The binder covers a surface of β-strands on the alginate biosynthesis protein AlgF from the Burkholderia cepacia complex. This surface combines a hydrophobic patch of valines and leucines with an exposed stretch of backbone at a glycine and several charged side chains. All structures and outcomes described here are computed, and none rests on a binding measurement.

Target sequence: MLASGLAHSNEVAPTSAISSGNISFELLKSGKLVASGTAPVVTGETARVAPAASDGSAQAKVPPMFAIERHSADLVYRDSSSRGYVKACEIAEGKPRLELASLDSGTKVRITADKVSSESVVVSAAIDVQQDLGDQVFEKSGCKVQLPTLSGVTSNQQLRMKLGQNTTTNLDNDYVLVLRYERP

Starting design, a 65-residue minibinder: DEFDFEKLYERLKEEGIELTEEERKEFNEKVEMYDGAEIRSEEEMEKAINVLISRAKFIKRKYGN

Predicted starting complex, target first:
């Protein structure tokens, strides 16, 4: 078995469950699609479907925990990366001594849904988008450090949705979240 | 000891990272921060090189490459 290829999480078949509908999201920035995904809403256990990435190779991967979380849908989109930078420095014994750190950036979305009736769910959406704008270099104590700049949006919302309902929420920085709860 | 630039450039070649002239100018601005930097172990050297490799990849994405 290939190791991290199975971060693909194909080793476990989904629990047999009857779908009540599909919850889906689109995240847009200035009208352009940044992320999207869909998952079935099922009774009693979390159903997981890997959402398609729009143009990256990254796909949101569903963790293999089947009976523990108890959401009717649990959709995770993650297209993120990490890079290093020099967070701090000082001159020690005539040489720069560097403190290195990591900067995480990209798009993370988690949508969970919990059925509250035959036609209604409570949807929780957590959005964290961080765009890496690079660093400024700053001289301190005889050597240089990097000050990263991030731009984006963080949002958490919860709302009740009925089958057939669509919602559109304007977020900061021209991000828009569209949620849909659709019949099978 | 001190940060080993030769190891960095060998690593860039190994990973197939080829920087254009514009990318190289930006990359070199960051590499200068490591000039003379104290490196106390092979692990610390690898960490520093990995930081710069990740920076090179970021720069290439920035320029659409």
């Amino acid at each position: 078995m290939l190791a991290s290829g199975l971060a693909h999480s194909n080793e476990v078949a989904p629990t047999s469950a009857i779908s009540s509908g599909n919850i889906s999201f689109e995240l847009l920035k200035s009208g352009k699609l940044v992320a999207s995904g869909t998952a079935p809403v099922v009774t009693g256990e979390t159903a997981r479907v890997a959402p398609a990435a729009s143009d990256g190779s990254a796909q949101a991967k569903v963790p293999p925990m089947f009976a523990i979380e108890r959401h009717s849908a649990d959709l995770v989109y993650r297209d993120s990366s990490s890079r290093g930078y020099v967070k701090a420095c000082e001159i020690a014994e005539g040489k720069p001594r560097l403190e290195l750190a990591s900067l995480d950036s990209g798009t993370k979305v988690r949508i969970t849904a919990d059925k509250v009736s035959s036609e209604s769910v409570v949807v929780s959406a957590a959005i964290d988008v961080q765009q890496d704008l690079g660093d400024q270099v700053f001289e301190k104590s005889g050597c240089k450090v990097q000050l990263p700049t991030l731009s984006g949006v963080t949002s958490n919302q919860q709302l009740r949705m009925k089958l057939g309902q669509n919602t559109t929420t304007n977020l900061d920085n021209d991000y828009v979240l569209v949620l849909r709860y659709e019949r099978p | 000891d001190e940060f080993d630039f030769e190891k960095l450039y060998e690593r860039l070649k190994e990973e197939g990272i080829e920087l254009t002239e514009e990318e190289r100018k930006e990359f070199n601005e960051k590499v200068e921060m490591y000039d003379g930097a104290e490196i106390r172990s092979e692990e610390e050297m690898e960490k520093a090189i990995n930081v710069l490799i990740s920076r090179a990849k970021f720069i290439k994405r920035k320029y659409g490459n």

In the starting complex, M33 and Y34 on the binder's second helix lie against target V86, and the following loop runs along target K95 to L98. The third helix sets binder V51, S54 and F58 across the region of target L100, G84 and R83. Each round alters the best design so far, called the parent.

## Round 1: position 50

With N to D at position 50, predicted affinity appears about the same as the parent's. Neither side chain at this third-helix position keeps a steady contact with the target, which probably explains why the added negative charge matters little. The parent is retained.

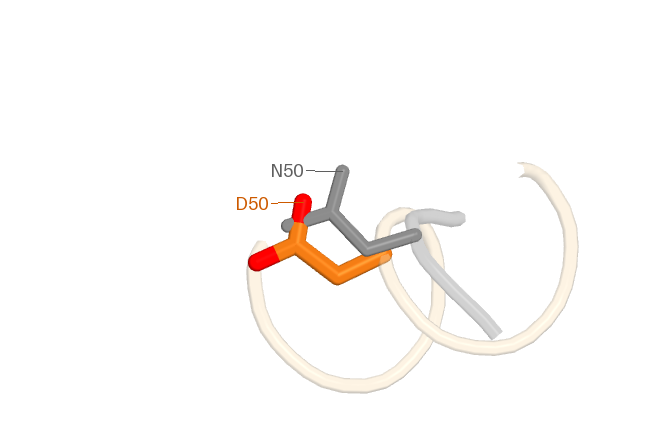
N to D at position 50, with the old side chain gray and the new one orange; target residues, blue in close-ups, are too distant to be drawn here. Each close-up shows one of several predicted models, with close polar atoms joined by dashes; only those that persist from model to model count as bonds in the text.

## Round 2: position 36

Our model estimates that G to N at position 36 leaves binding essentially unchanged. The loop glycine only grazes target K95 and P96, and asparagine does no more. A salt bridge appears between binder K30 and target D135 without evident benefit, and the substitution is not kept.

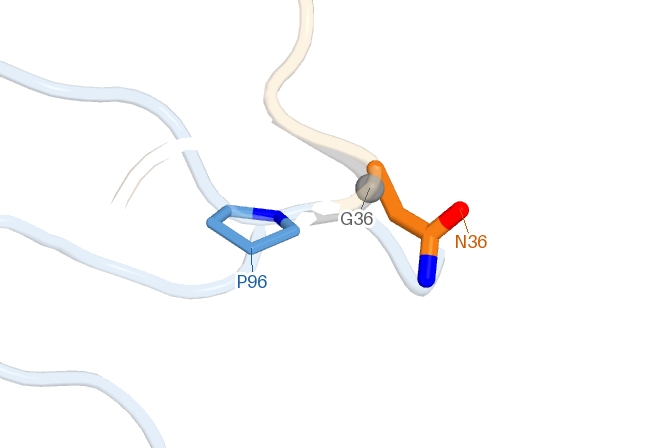
G to N at position 36, beside target P96.

## Round 3: position 37

The predicted outcome of A to V at position 37 is a more stable complex. In this loop, alanine rests on target L98, while the larger valine reaches both L98 and P96, plausibly covering more nonpolar surface. Nearby, binder E38 trades its salt bridge with target R97 for a backbone hydrogen bond, and binder E44 takes up the pairing with that arginine. V37 is carried forward.

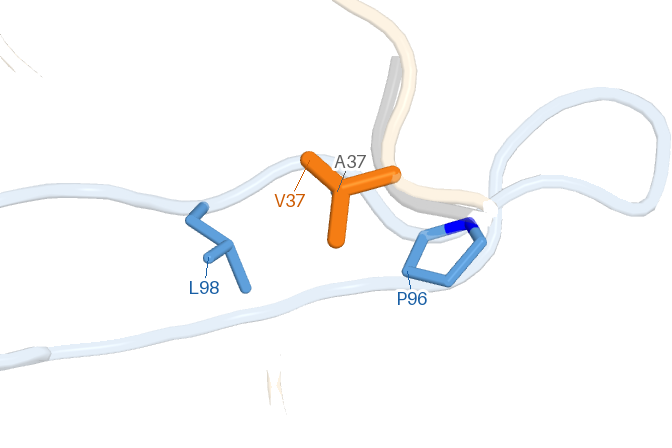
A to V at position 37, with target P96 and L98.

## Round 4: position 54

With S to K at position 54, computed affinity falls far below the parent's. The serine, on the third helix, sits against target R83 and hydrogen-bonds to the backbone of G84. The variant cannot be placed reliably on the target. A long, positive side chain probably fits poorly in this close approach beside an arginine, and the parent keeps S54.

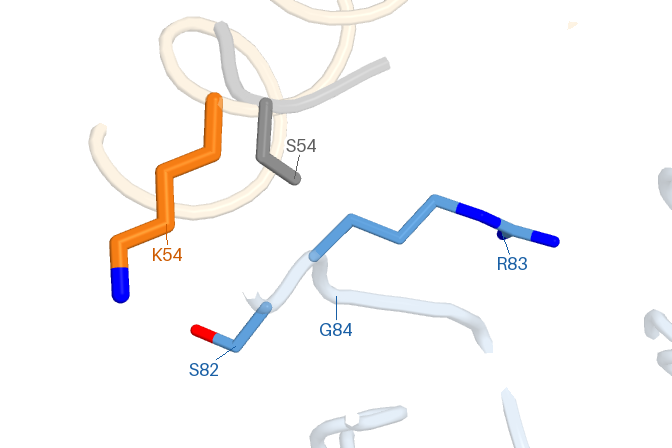
S to K at position 54, with target S82, R83 and G84.

## Round 5: position 44

Our model estimates that E to K at position 44 diminishes binding. The third-helix glutamate forms a salt bridge with target R97, whereas lysine finds no lasting partner. R97 also loses its hydrogen bond with the backbone of binder E38 and its packing with binder R40. The charge reversal seems to loosen this edge of the interface, and it is discarded.

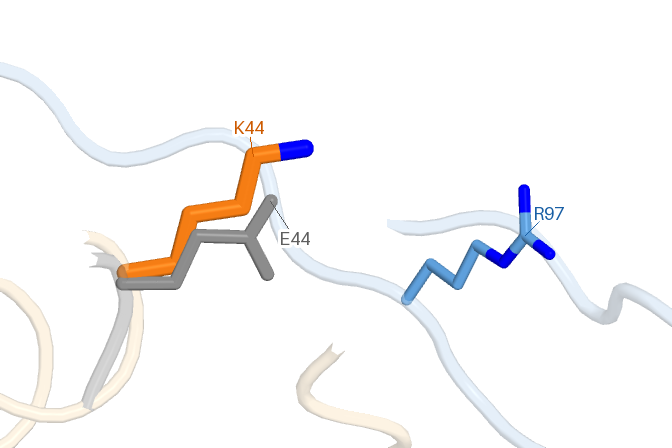
E to K at position 44, near target R97.

## Round 6: positions 30, 48 and 58

Together, K to R at position 30, A to V at position 48 and F to D at position 58 are predicted to destabilize the complex greatly. In the parent, K30 and A48 make only glancing contact, but F58 lies against target R83, D132 and G134. Replacing that ring with a negative charge near D132 is a plausible cause, although the variant has no dependable pose and the effects cannot be separated. None is kept.

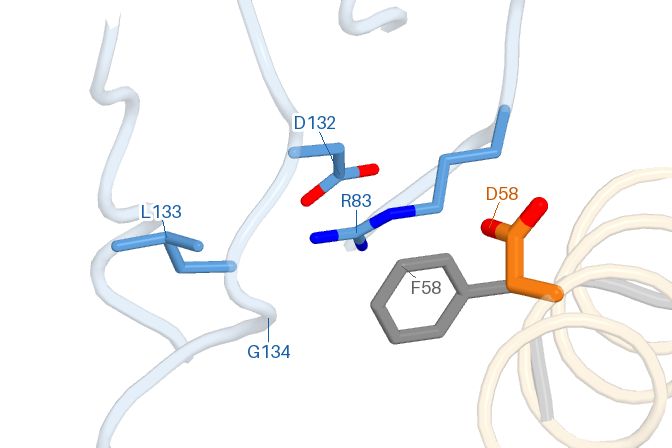
F to D at position 58, laid onto the parent's pose, with target R83, D132, L133 and G134.

## Round 7: position 30

With K to I at position 30, predicted affinity appears higher than the parent's. The lysine, on the second helix, brushes target D135, V137 and Q146, and the nonpolar isoleucine brushes only Q146. These contacts do not explain the gain. I30 joins V37 in the parent.

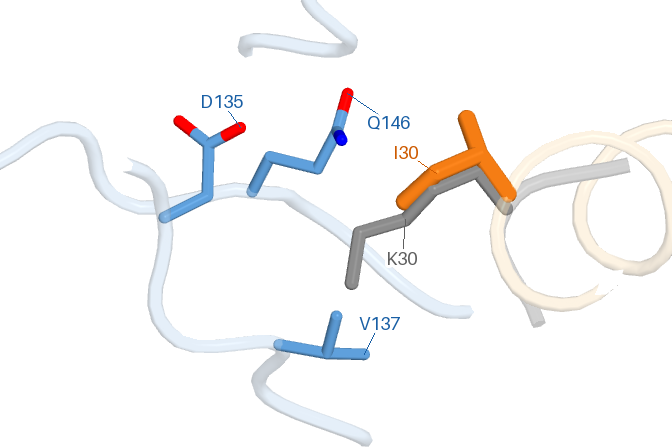
K to I at position 30, with target D135, V137 and Q146.

## Round 8: positions 34, 51 and 61

Our model estimates that Y to F at position 34, V to A at position 51 and R to Q at position 61 together diminish binding sharply. The parent's Y34 covers target V86, L98 and L100, its V51 meets target G84 and L100, and its R61 skims target S81. No reliable placement emerges for the variant. Shrinking the valine may leave a gap, but that substitution is not tested alone. The parent stands.

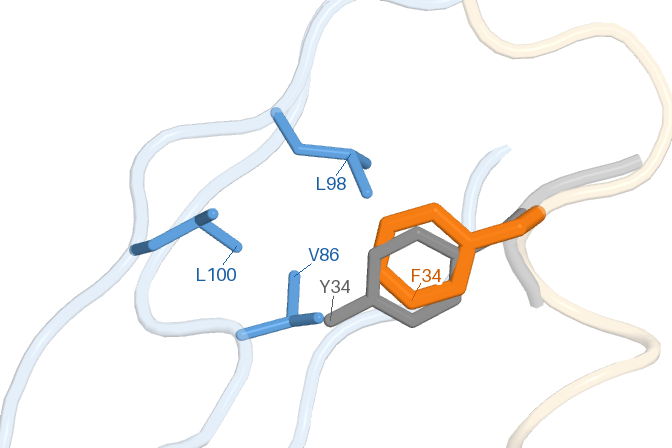
Y to F at position 34, laid onto the parent's pose, with target V86, L98 and L100.

## Round 9: positions 44, 58 and 61

The computed outcome of E to Y at position 44, F to L at position 58 and R to Y at position 61 is a far less stable complex. These third-helix substitutions remove the charge that pairs with target R97, take away the ring lying on target R83 and D132, and add a ring near target S81. The variant's pose is uncertain, and any of them could contribute. All are dropped.

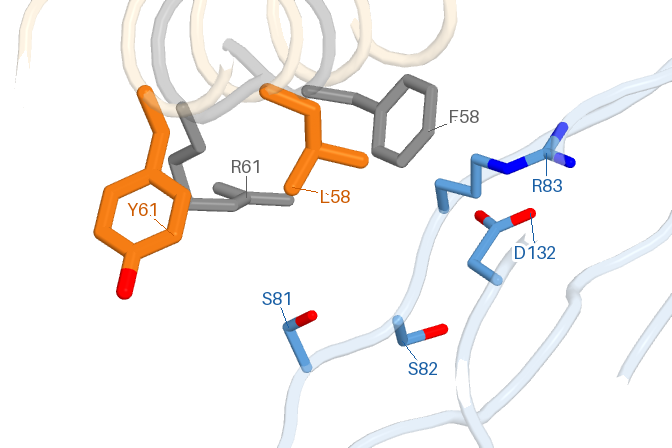
F to L at position 58 and R to Y at position 61, with target S81, S82, R83 and D132.

## Round 10: position 51

With V to W at position 51, modelled affinity is far lower than the parent's. Tryptophan keeps the valine's contacts with target G84 and L100 and adds Y85. However, binder Y34 loses its packing with target V86 and L100, as does binder S54 with target R83. The bulky ring probably props the surfaces apart, and V51 stays.

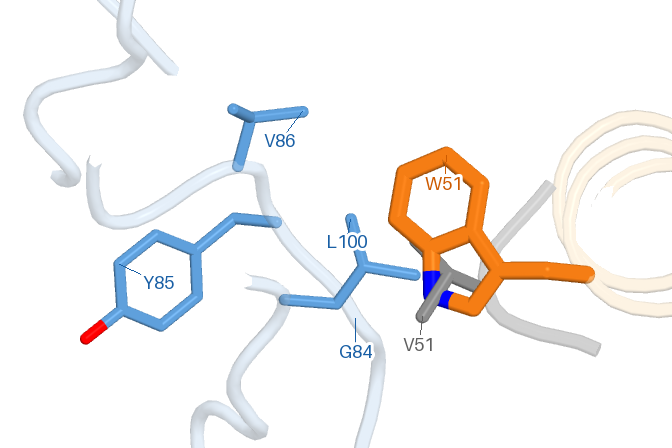
V to W at position 51, with target G84, Y85, V86 and L100.

## Round 11: position 33

Our model estimates that M to I at position 33 boosts binding. The second-helix methionine contacts target V86, K144, V145 and Q146. Isoleucine keeps K144 and Q146 but exchanges the others for V137, while binder F58 gains contact with target G134. The shorter, less flexible side chain may seat the helix more snugly. I33 is carried forward.

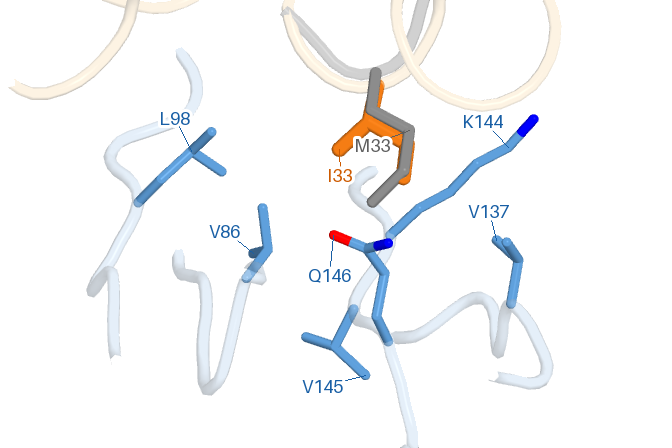
M to I at position 33, with target V86, L98, V137 and K144 to Q146.

## Round 12: positions 34, 48 and 55

Combined, Y to F at position 34, A to H at position 48 and R to N at position 55 are predicted to stabilize the complex. Binder F34 stays on target V86 and L98 but gives up L100. Binder H48 now packs against that leucine, which alanine hardly reached, while binder K47 loses it. Binder I33 gains target V86, and binder V51 gains target Y85.

At position 55, arginine pairs with target D135 but sits near the like charge of target R83. Asparagine instead hydrogen-bonds to target R83, Q146 and the G84 backbone. Relief of repulsion and these new bonds may help, but no substitution can be credited alone. All three enter the parent.

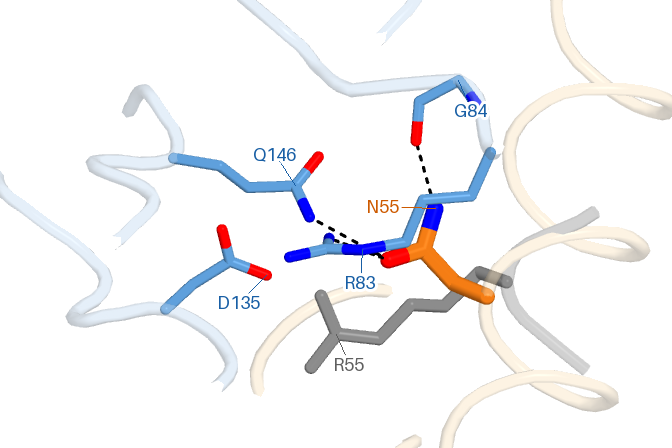
R to N at position 55, with target R83, G84, D135 and Q146.

## Round 13: position 38

With E to H at position 38, predicted affinity seems to match the parent's. Histidine loses the salt bridge with target K95, yet still lies along K95 and R97 and preserves the backbone hydrogen bonds to P96 and R97. This loop position may therefore depend more on its backbone than on its charge. E38 is retained.

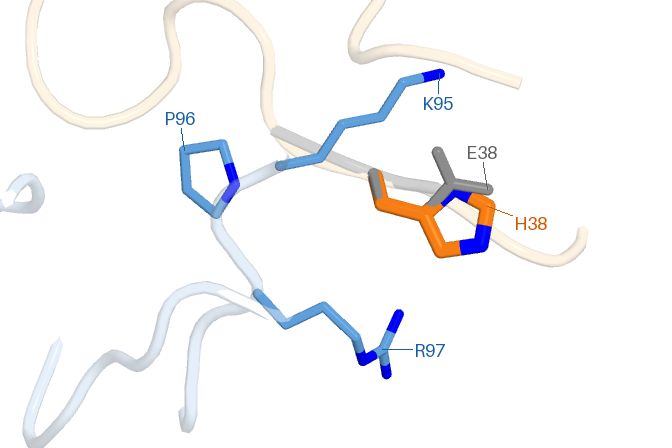
E to H at position 38, with target K95, P96 and R97.

## Round 14: position 48

Our model estimates that H to S at position 48 has little effect on binding. Histidine rests against target L100, which the small serine scarcely reaches. That packing thus appears dispensable, suggesting that H48 is not the main source of the gain in round 12. The parent is unchanged.

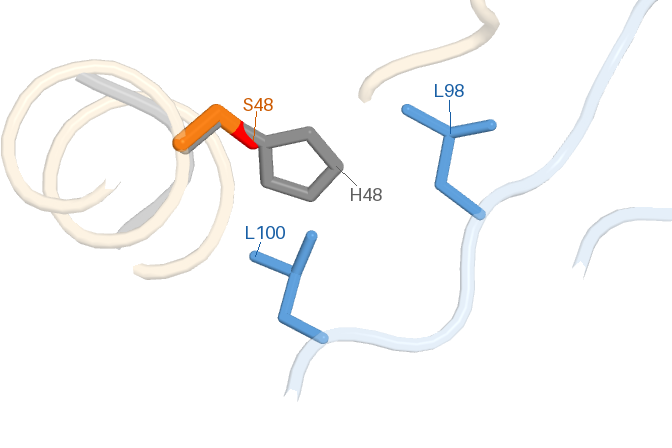
H to S at position 48, with target L98 and L100.

## Round 15: positions 44, 51 and 58

The predicted outcome of E to D at position 44, V to Y at position 51 and F to E at position 58 is a greatly destabilized complex. The shorter D44 loses target R97, which pairs with binder E38 instead. Binder Y51 meets the same residues as valine, with more bulk. Binder E58 keeps target R83 but stops packing on D132 and G134, and brings like charge near D132.

On the second helix, E32 loses its salt bridge with target K144, and I33 leaves target V86 and L98. Crowding and repulsion may both contribute, and the set is rejected.

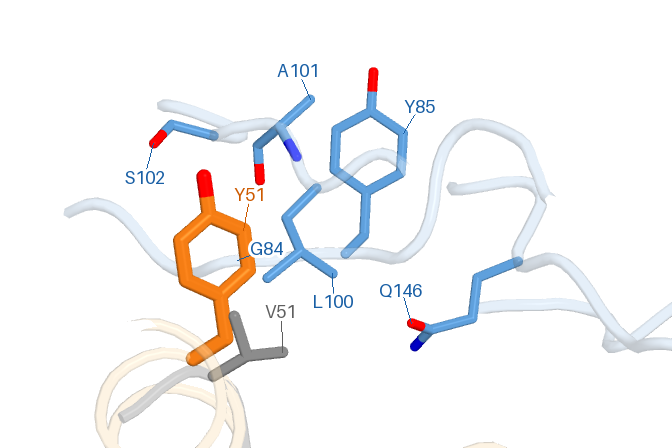
V to Y at position 51, with target G84, Y85, L100 to S102 and Q146.

## Round 16: position 40

With R to D at position 40, computed affinity is about level with the parent's. The loop arginine lies against target R97 despite their like charges, and aspartate forms a salt bridge there. However, R97 loses its salt bridge with binder E44 and its hydrogen bond with the backbone of binder E38, so the changes may cancel. R40 remains.

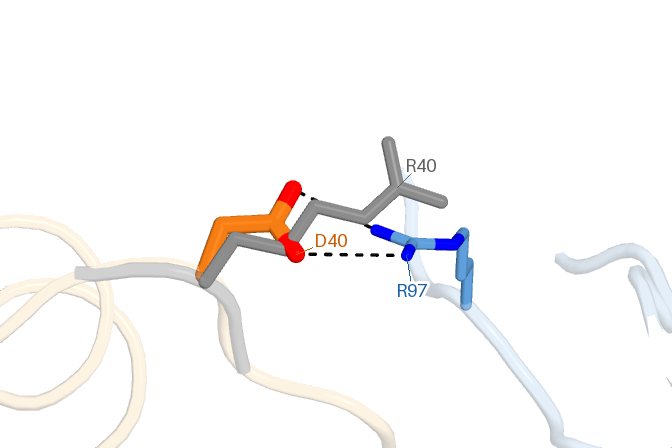
R to D at position 40, beside target R97.

## Round 17: position 51

Our model estimates that V to I at position 51 does not appreciably change binding. Both side chains contact target G84, Y85 and L100. The site apparently accommodates an extra carbon on a branched aliphatic side chain without rewarding it, and the parent keeps valine.

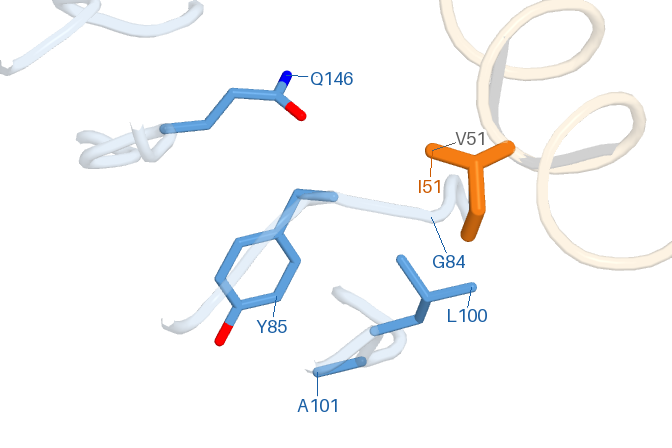
V to I at position 51, with target G84, Y85, L100, A101 and Q146.

The best design overall is the one from round 12, which is predicted to bind far better than the start. Its retained substitutions give I30, I33, F34, V37, H48 and N55.

Final sequence: DEFDFEKLYERLKEEGIELTEEERKEFNEIVEIFDGVEIRSEEEMEKHINVLISNAKFIKRKYGN

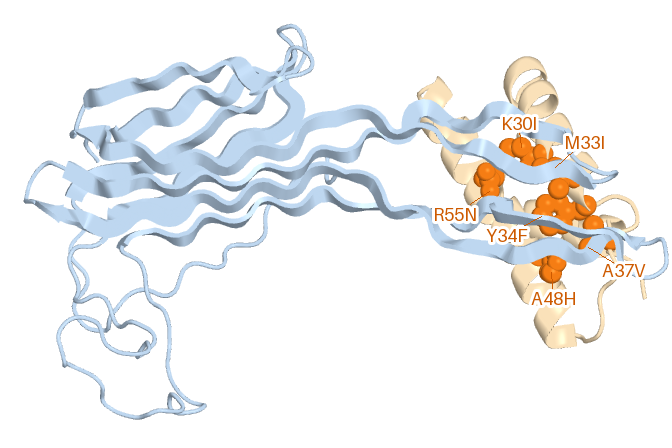
The final complex, with the target pale blue, the binder pale orange and the side chains that differ from the start as orange spheres.

Against this target, the predictions favor hydrophobic side chains over V86, P96, L98 and V137, supplied by binder I33, F34 and V37. Isoleucine is also preferred to lysine at position 30, for unclear reasons. On the third helix, they favor valine or isoleucine at 51 and a small hydrogen-bonding serine at 54, both facing target G84. A neutral amide at 55 and an aromatic ring at 58 appear to suit the area around target R83, although that evidence comes only from combined substitutions. Target R97 is best given an acidic partner such as binder E44, while binder positions 36, 38, 40, 48 and 50 tolerate the single substitutions tried.

The predictions argue against bulky rings at binder position 51, lysine at 44 or 54 and, less certainly, an acid at 58 beside target D132.